# Minibinder design against an Acidobacteriota PAS domain-containing protein

The target was a PAS domain-containing protein from an Acidobacteriota bacterium.

Target sequence: MADPLPTKDEAIARLEAFQVRLDEAKKLGRAAYDQLFDAAPAGVALHEIDARGRVTRVNARELEILGRRLDELIGKPVWQFSVMKEASERAVEKKLAGGGLRPFVRTLARADEAAITAAFVERYLRNARDEIVGIRTTFMPITGT

Starting binder: MSSLEEELEFIKKEYKELKNIFNIEMKSSDMDSDDKEDLIREFERIFKEYIRKFRRRLRRRRR

Backbone model:
Amino acid sequence: MADPLPTKDEAIARLEAFQVRLDEAKKLGRAAYDQLFDAAPAGVALHEIDARGRVTRVNARELEILGRRLDELIGKPVWQFSVMKEASERAVEKKLAGGGLRPFVRTLARADEAAITAAFVERYLRNARDEIVGIRTTFMPITGT
Amino acid sequence: MSSLEEELEFIKKEYKELKNIFNIEMKSSDMDSDDKEDLIREFERIFKEYIRKFRRRLRRRRR
Repeated sequence: MADPLPTKDEAIARLEAFQVRLDEAKKLGRAAYDQLFDAAPAGVALHEIDARGRVTRVNARELEILGRRLDELIGKPVWQFSVMKEASERAVEKKLAGGGLRPFVRTLARADEAAITAAFVERYLRNARDEIVGIRTTFMPITGT
Repeated sequence: MSSLEEELEFIKKEYKELKNIFNIEMKSSDMDSDDKEDLIREFERIFKEYIRKFRRRLRRRRR
């Protein structure tokens, strides 16, 4: 039987733990990171965006949740996939300018299905000079109760 | 033709769904006051678009 959807707080705790696993895998090297990103256990959707907010990488779980093909997300502004598109755009701009990352809830627009509400946890992507070059996002659907 | 009541029920349903999304995001997100204002502004924008679409349909029927 499929497990019920987590609450917001349960989801955030799982996503925070998974972000730590991704950070540890990154220290081991690109291959370890890529394997964890792509295999993403137990329903964790992942994507990365660049410094302009455009999707640069997506795992299979996110594609499944959104009901979209990879070519529909890659290169697109990430806020296009939120119901609250303009509020999402403003939030992403502030984060990319260094405004900080805090867990949040957004409702995602899906292809040919009802919108789905998810909890999100993020990490900055930084270059060798410690400059923000993007954001890595994890999310999972949550119960509304 | 759909009765005016059927069209009003559709708009009420769309509004109820949008309001639910707005409430969930507003209550469940760690947002500063600017983020909250952005969400309110977008809720209002989307709702105004729903009303505008409804008014366009009414004008077409009166022809």

All structures and binding outcomes described here were computed by a model, and none was measured.

## Helix 2 and the target's M84 to R90 stretch

The first mutant, E to D at position 42 in the binder's helix 2, was predicted to improve binding. Both side chains hydrogen-bonded to the backbone of target K85, E86 and A87, at the start of a helix, where exposed amide groups suit a carboxylate. The shorter aspartate may have capped that helix more snugly. It packed against target A87 instead of K85, and binder I21 and F22 reached target M84, though binder D38 lost its salt bridge to target R90. This mutant became the template for further replacements.

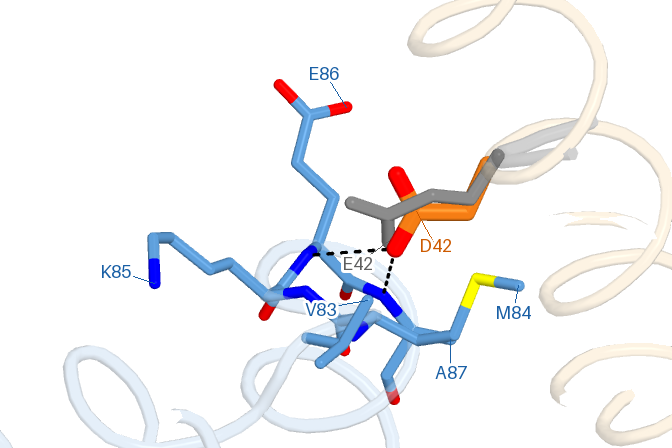
E to D at position 42 beside target V83 to A87, with the old side chain in gray, the new one in orange and target residues in blue. Dashes in these pictures mark polar contacts in a single prediction; a bond that most other predictions lack is treated as absent in the text.

Replacing D with A at position 38, one turn away, left predicted binding about the same. Alanine kept the aspartate's packing against target A87 and R90 and added E86. With its salt bridge already gone, the acid apparently had little to offer. The template was unchanged.

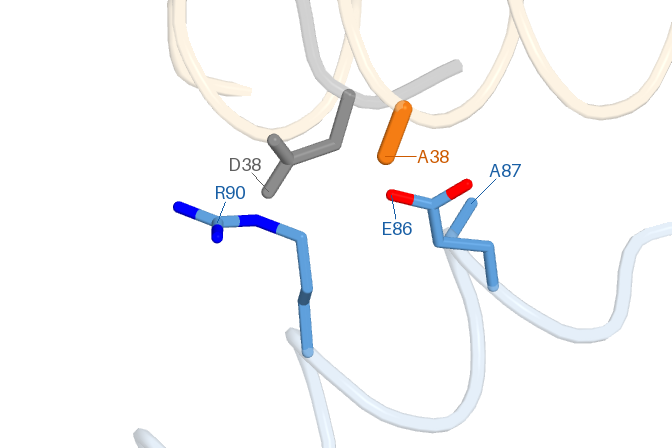
D to A at position 38, with target E86, A87 and R90.

F to Y at position 43 in helix 2 was expected to reduce affinity and was dropped. Tyrosine rested against target M84, which phenylalanine had only grazed, while binder I21 lost its hold on that methionine. The exchange may have been a poor one, but the contacts gave no clear cause.

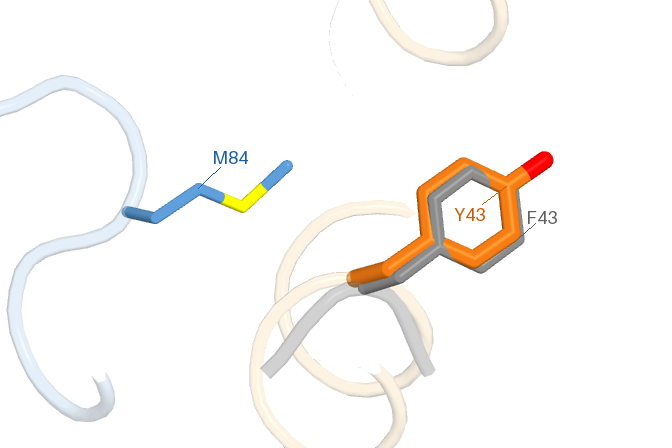
F to Y at position 43, with target M84.

The next mutant combined E to H at position 17, D to L at position 38 and L to S at position 39, and fell far behind the template in the prediction. In the template, E17 in helix 1 had no stable target contact, D38 lay against target A87 and R90, and L39 against target M84. The mutant could not be placed reliably on the target, so its contacts could not say which replacement was responsible.

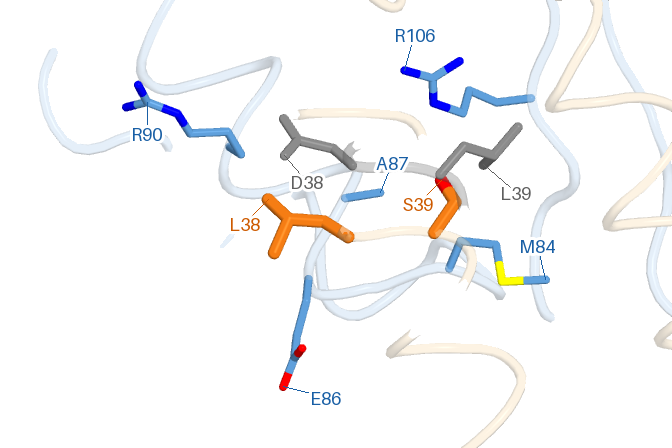
D to L at position 38 and L to S at position 39, with target M84, E86, A87, R90 and R106.

## The connecting loop and its flanking helices

M to Y at position 31, in the loop between the binder's helices, was predicted to impair binding. Methionine had made no lasting contact, whereas tyrosine packed against target A87, A91 and R106 and hydrogen-bonded to R106. However, binder S28 and S29 lost their contacts with target V105, and S28 its hydrogen bond to target K8. Fitting the ring in may have cost the loop more than it gained, and the template stayed as it was.

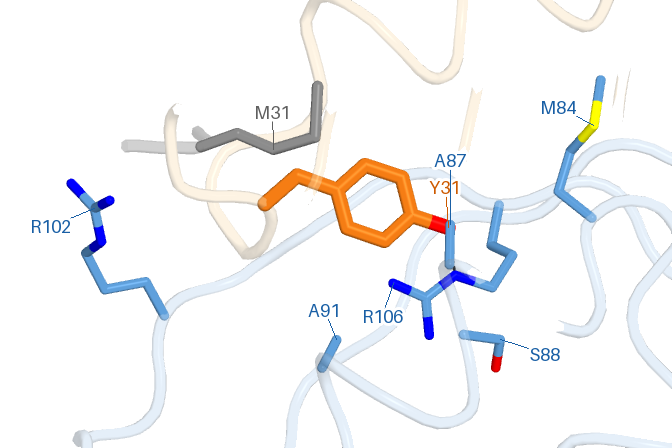
M to Y at position 31, with target residues including A87, A91 and R106.

Y to L at position 15, F to K at position 22 and D to A at position 38 were together predicted to be tolerated, with no gain on the template. Position 15 made no steady contact either way. Also in helix 1, K22 largely gave up phenylalanine's packing on target M84, but binder E25 picked up that contact. A38 again reached target E86, whose salt bridge passed from binder R45 to R41. These exchanges seemed to balance.

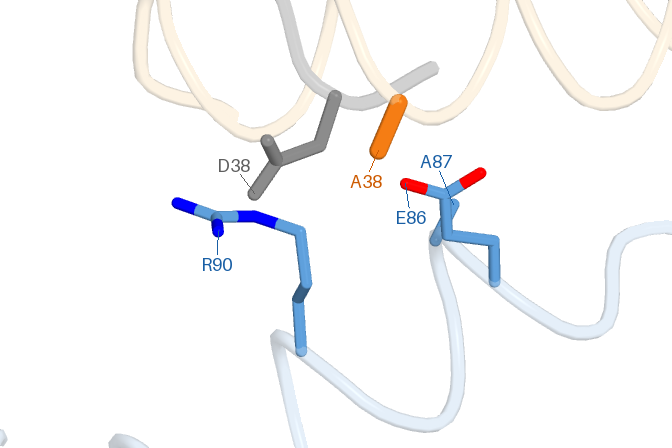
D to A at position 38, with target E86, A87 and R90.

A mutant with D to Y at position 30, D to M at position 32 and D to E at position 38 was expected to reduce affinity sharply and was discarded. Y30 still lay against target R102 but could not form the aspartate's salt bridge, and M32 lost the one to target K94. E38 packed as D38 had. Removing two loop acids that faced basic residues was a plausible cause, even though binder D34 gained a salt bridge to K94.

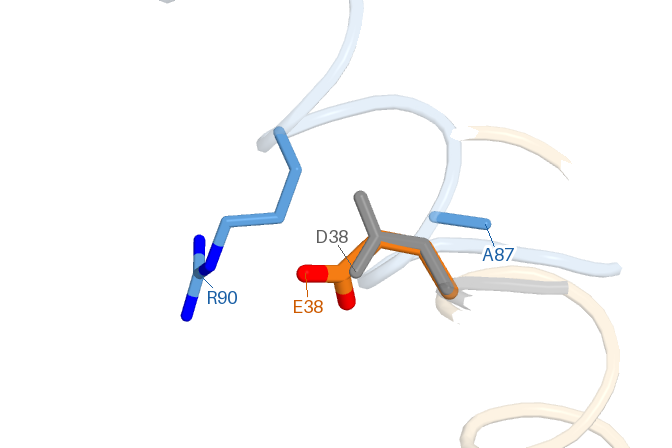
D to E at position 38, with target A87 and R90.

M to Y at position 31, D to A at position 35 and D to A at position 38 came out ahead in the prediction when made together. Y31 took up the same contacts with target A87, A91 and R106 as before. A35 in helix 2 gave up a salt bridge to target K94 and only brushed A87 and R90, while A38 packed against target E86 and A87. In the loop, S28 gained a hydrogen bond to target R106, and S29 one to the backbone of target P103.

Alone, Y31 had been unfavorable and A38 neutral, and A35 was never tried by itself. Smaller, uncharged neighbors may have let the ring settle, but the credit belonged to the combination. All three replacements entered the template.

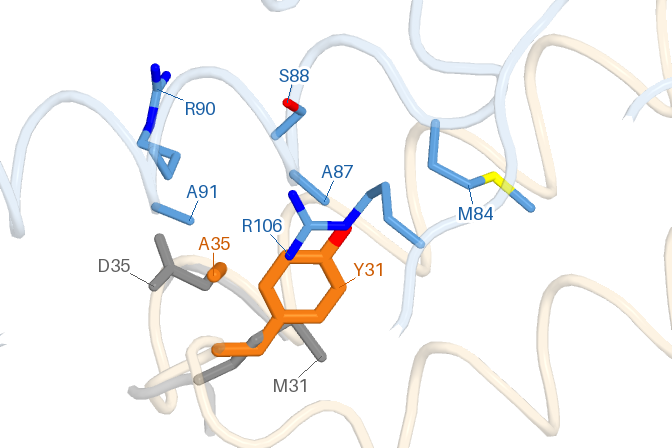
M to Y at position 31 and D to A at position 35, with target residues including A87, R90, A91 and R106, and the old binder laid onto the new pose.

E to L at position 17, S to G at position 29 and F to Y at position 43 made little difference to predicted binding and were not kept. Position 17 still had no stable contact, and Y43 only skimmed target M84, like the phenylalanine. G29 traded serine's hydrogen bonds to target R102 and P103 for a backbone bond to R106. Binder S28 formed a backbone-to-backbone bond with target V105, while D30 lost its salt bridge to target K95. The loop appeared to have more than one workable arrangement.

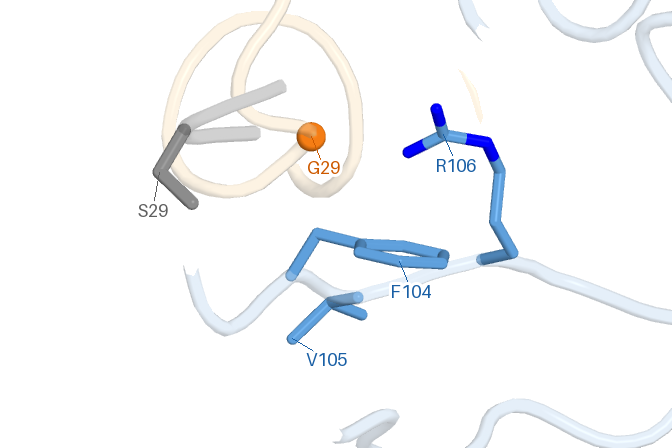
S to G at position 29, with target F104, V105 and R106, and the old binder laid onto the new pose.

## Helix 2 at the start of the target helix

D to H at position 42 was predicted to be severely damaging. Histidine kept the packing against target M84 but lost all the hydrogen bonds to the backbone of K85, E86 and A87. Those bonds apparently mattered much more than any repulsion between the aspartate and target E86, so D42 stayed.

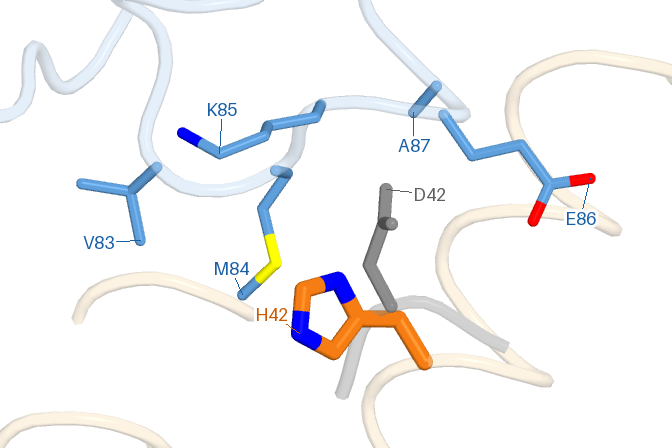
D to H at position 42, with target V83 to A87.

With S to T at position 3, A to D at position 38 and D to E at position 42, the next mutant came out far behind in the prediction. Position 3 had no steady target contact. E42 kept the backbone hydrogen bonds, and D38 formed a salt bridge to target R90 but lost alanine's packing against A87. The contacts did not account for so large a drop. It did fit the earlier preference for aspartate at 42, and two acids beside target E86 may have added repulsion.

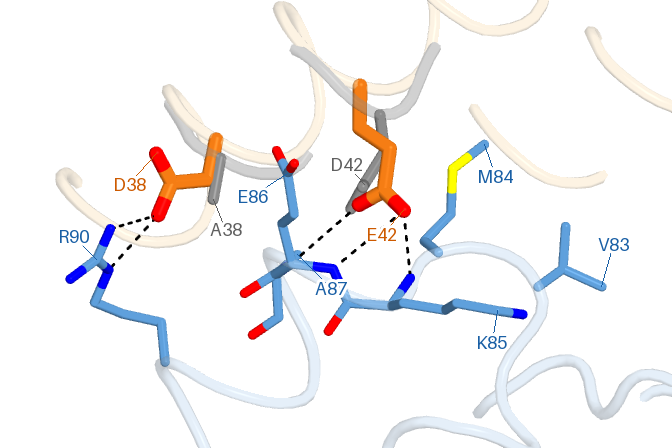
D to E at position 42 and A to D at position 38, with target V83 to A87 and R90.

## The loop, the target strand and surrounding positions

Y to L at position 15, S to L at position 28 and L to V at position 39 were jointly predicted to impair binding. L15 made no stable contact, and V39 kept leucine's contacts with target M84 and A87. L28 packed against target V105 and bonded to it through the backbone, but lost serine's hydrogen bond to R106. Binder I21 also left target M84. No single cause could be separated out, and the template was retained.

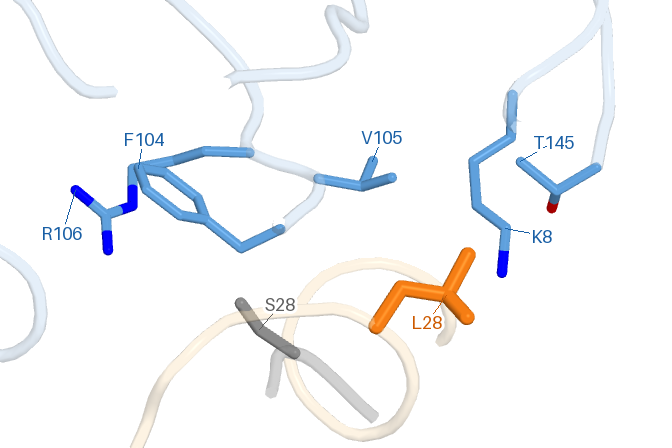
S to L at position 28, with target residues including F104, V105 and R106.

On its own, S to T at position 3 had no appreciable effect on predicted affinity and was not adopted. Neither residue engaged the target from this end of helix 1. That pointed to positions 38 and 42 as the likely source of the large loss in the earlier mutant carrying T3.

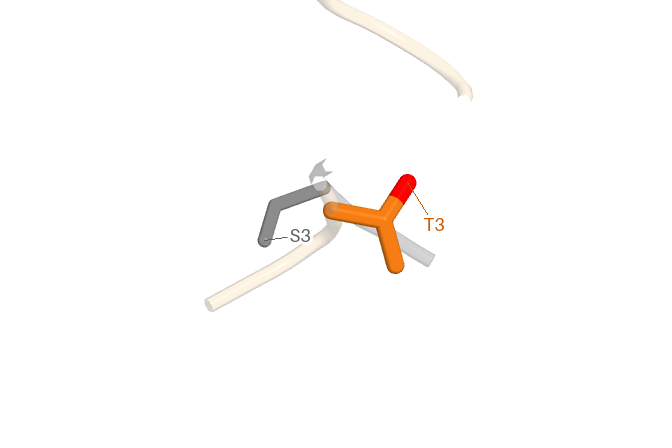
S to T at position 3, with no target residue close enough to be drawn.

I to Q at position 21, D to H at position 30 and F to Y at position 43 were expected to lower affinity and were set aside. Q21 kept isoleucine's contact with target T107 but lost V83 and M84. H30 hydrogen-bonded to target R102 and the P103 backbone in place of salt bridges to K95 and R106, and binder Y31 lost its bond to R106. Y43 again hardly reached target M84. Both the lost nonpolar packing and the lost charge pairing could have contributed.

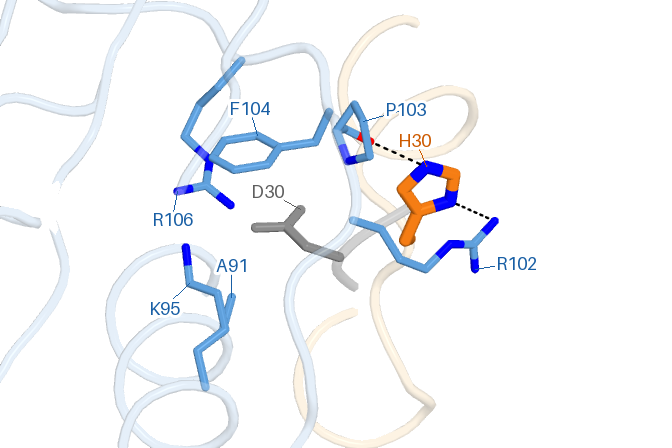
D to H at position 30, with target residues including K95, R102, P103 and R106.

L to N at position 39 finished level with the template in the prediction and was not carried forward. Asparagine only grazed target M84 and A87, where leucine had packed, while binder I46 gained a contact with target V83. Leucine's packing therefore seemed dispensable in this setting.

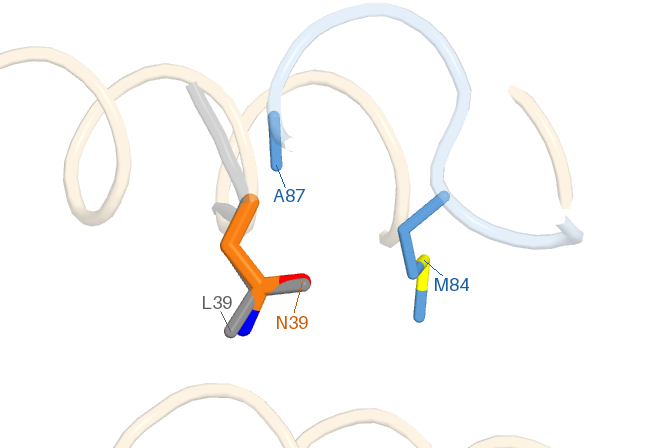
L to N at position 39, with target M84 and A87.

S to D at position 28 was predicted to be tolerated but no better, so serine stayed. Aspartate formed a salt bridge with target K8, packed against target V105 and bonded to it through the backbone. Binder S29 took over the hydrogen bond to target R106, which may have offset its loss at position 28.

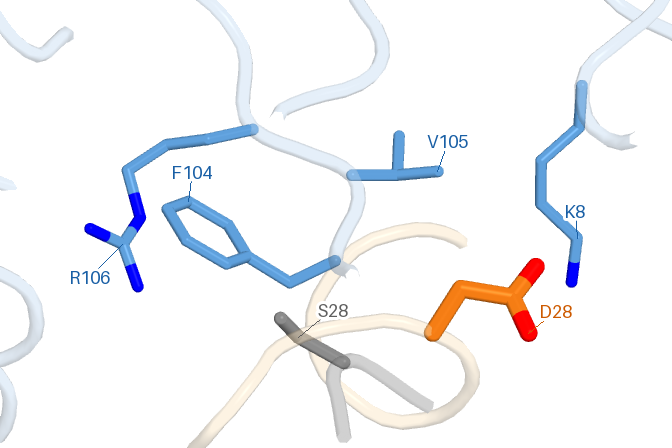
S to D at position 28, with target K8, F104, V105 and R106.

## The interface as a whole

The best design carried M to Y at position 31, D to A at positions 35 and 38, and E to D at position 42. It was predicted to bind far better than the starting binder, with a confidently modelled interface.

Final binder: MSSLEEELEFIKKEYKELKNIFNIEMKSSDYDSDAKEALIRDFERIFKEYIRKFRRRLRRRRR

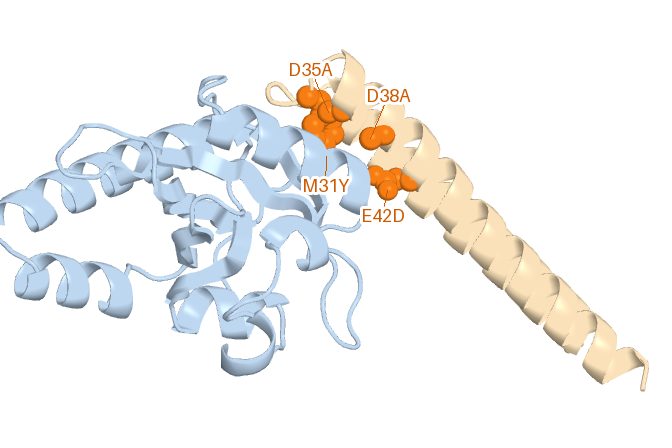
The final complex, with the target in pale blue, the binder in pale orange and the side chains that differ from the start as orange spheres.

The predictions most clearly favored a short carboxylate at binder position 42, hydrogen-bonded to the backbone of target K85 to A87. Glutamate did less well there, and histidine did very poorly. They also favored Y31 against target A87, A91 and R106, but only in the company of alanines at 35 and 38.

Other support came from mutants with several replacements and was less certain. It favored acids at binder positions 30 and 32, facing target K95, R106 and K94, and a nonpolar I21 against target V83, M84 and T107. Binder I24 and E25, which met the target's V105 to T107 strand, were never varied. Small polar residues suited position 28, and position 39 accepted asparagine.

The predictions argued against removing the loop's acids, restoring D38 together with E42, or adding tyrosine alone at 31 or 43. Extra contacts did not by themselves raise predicted affinity, as both lone tyrosines gained packing and still came out behind.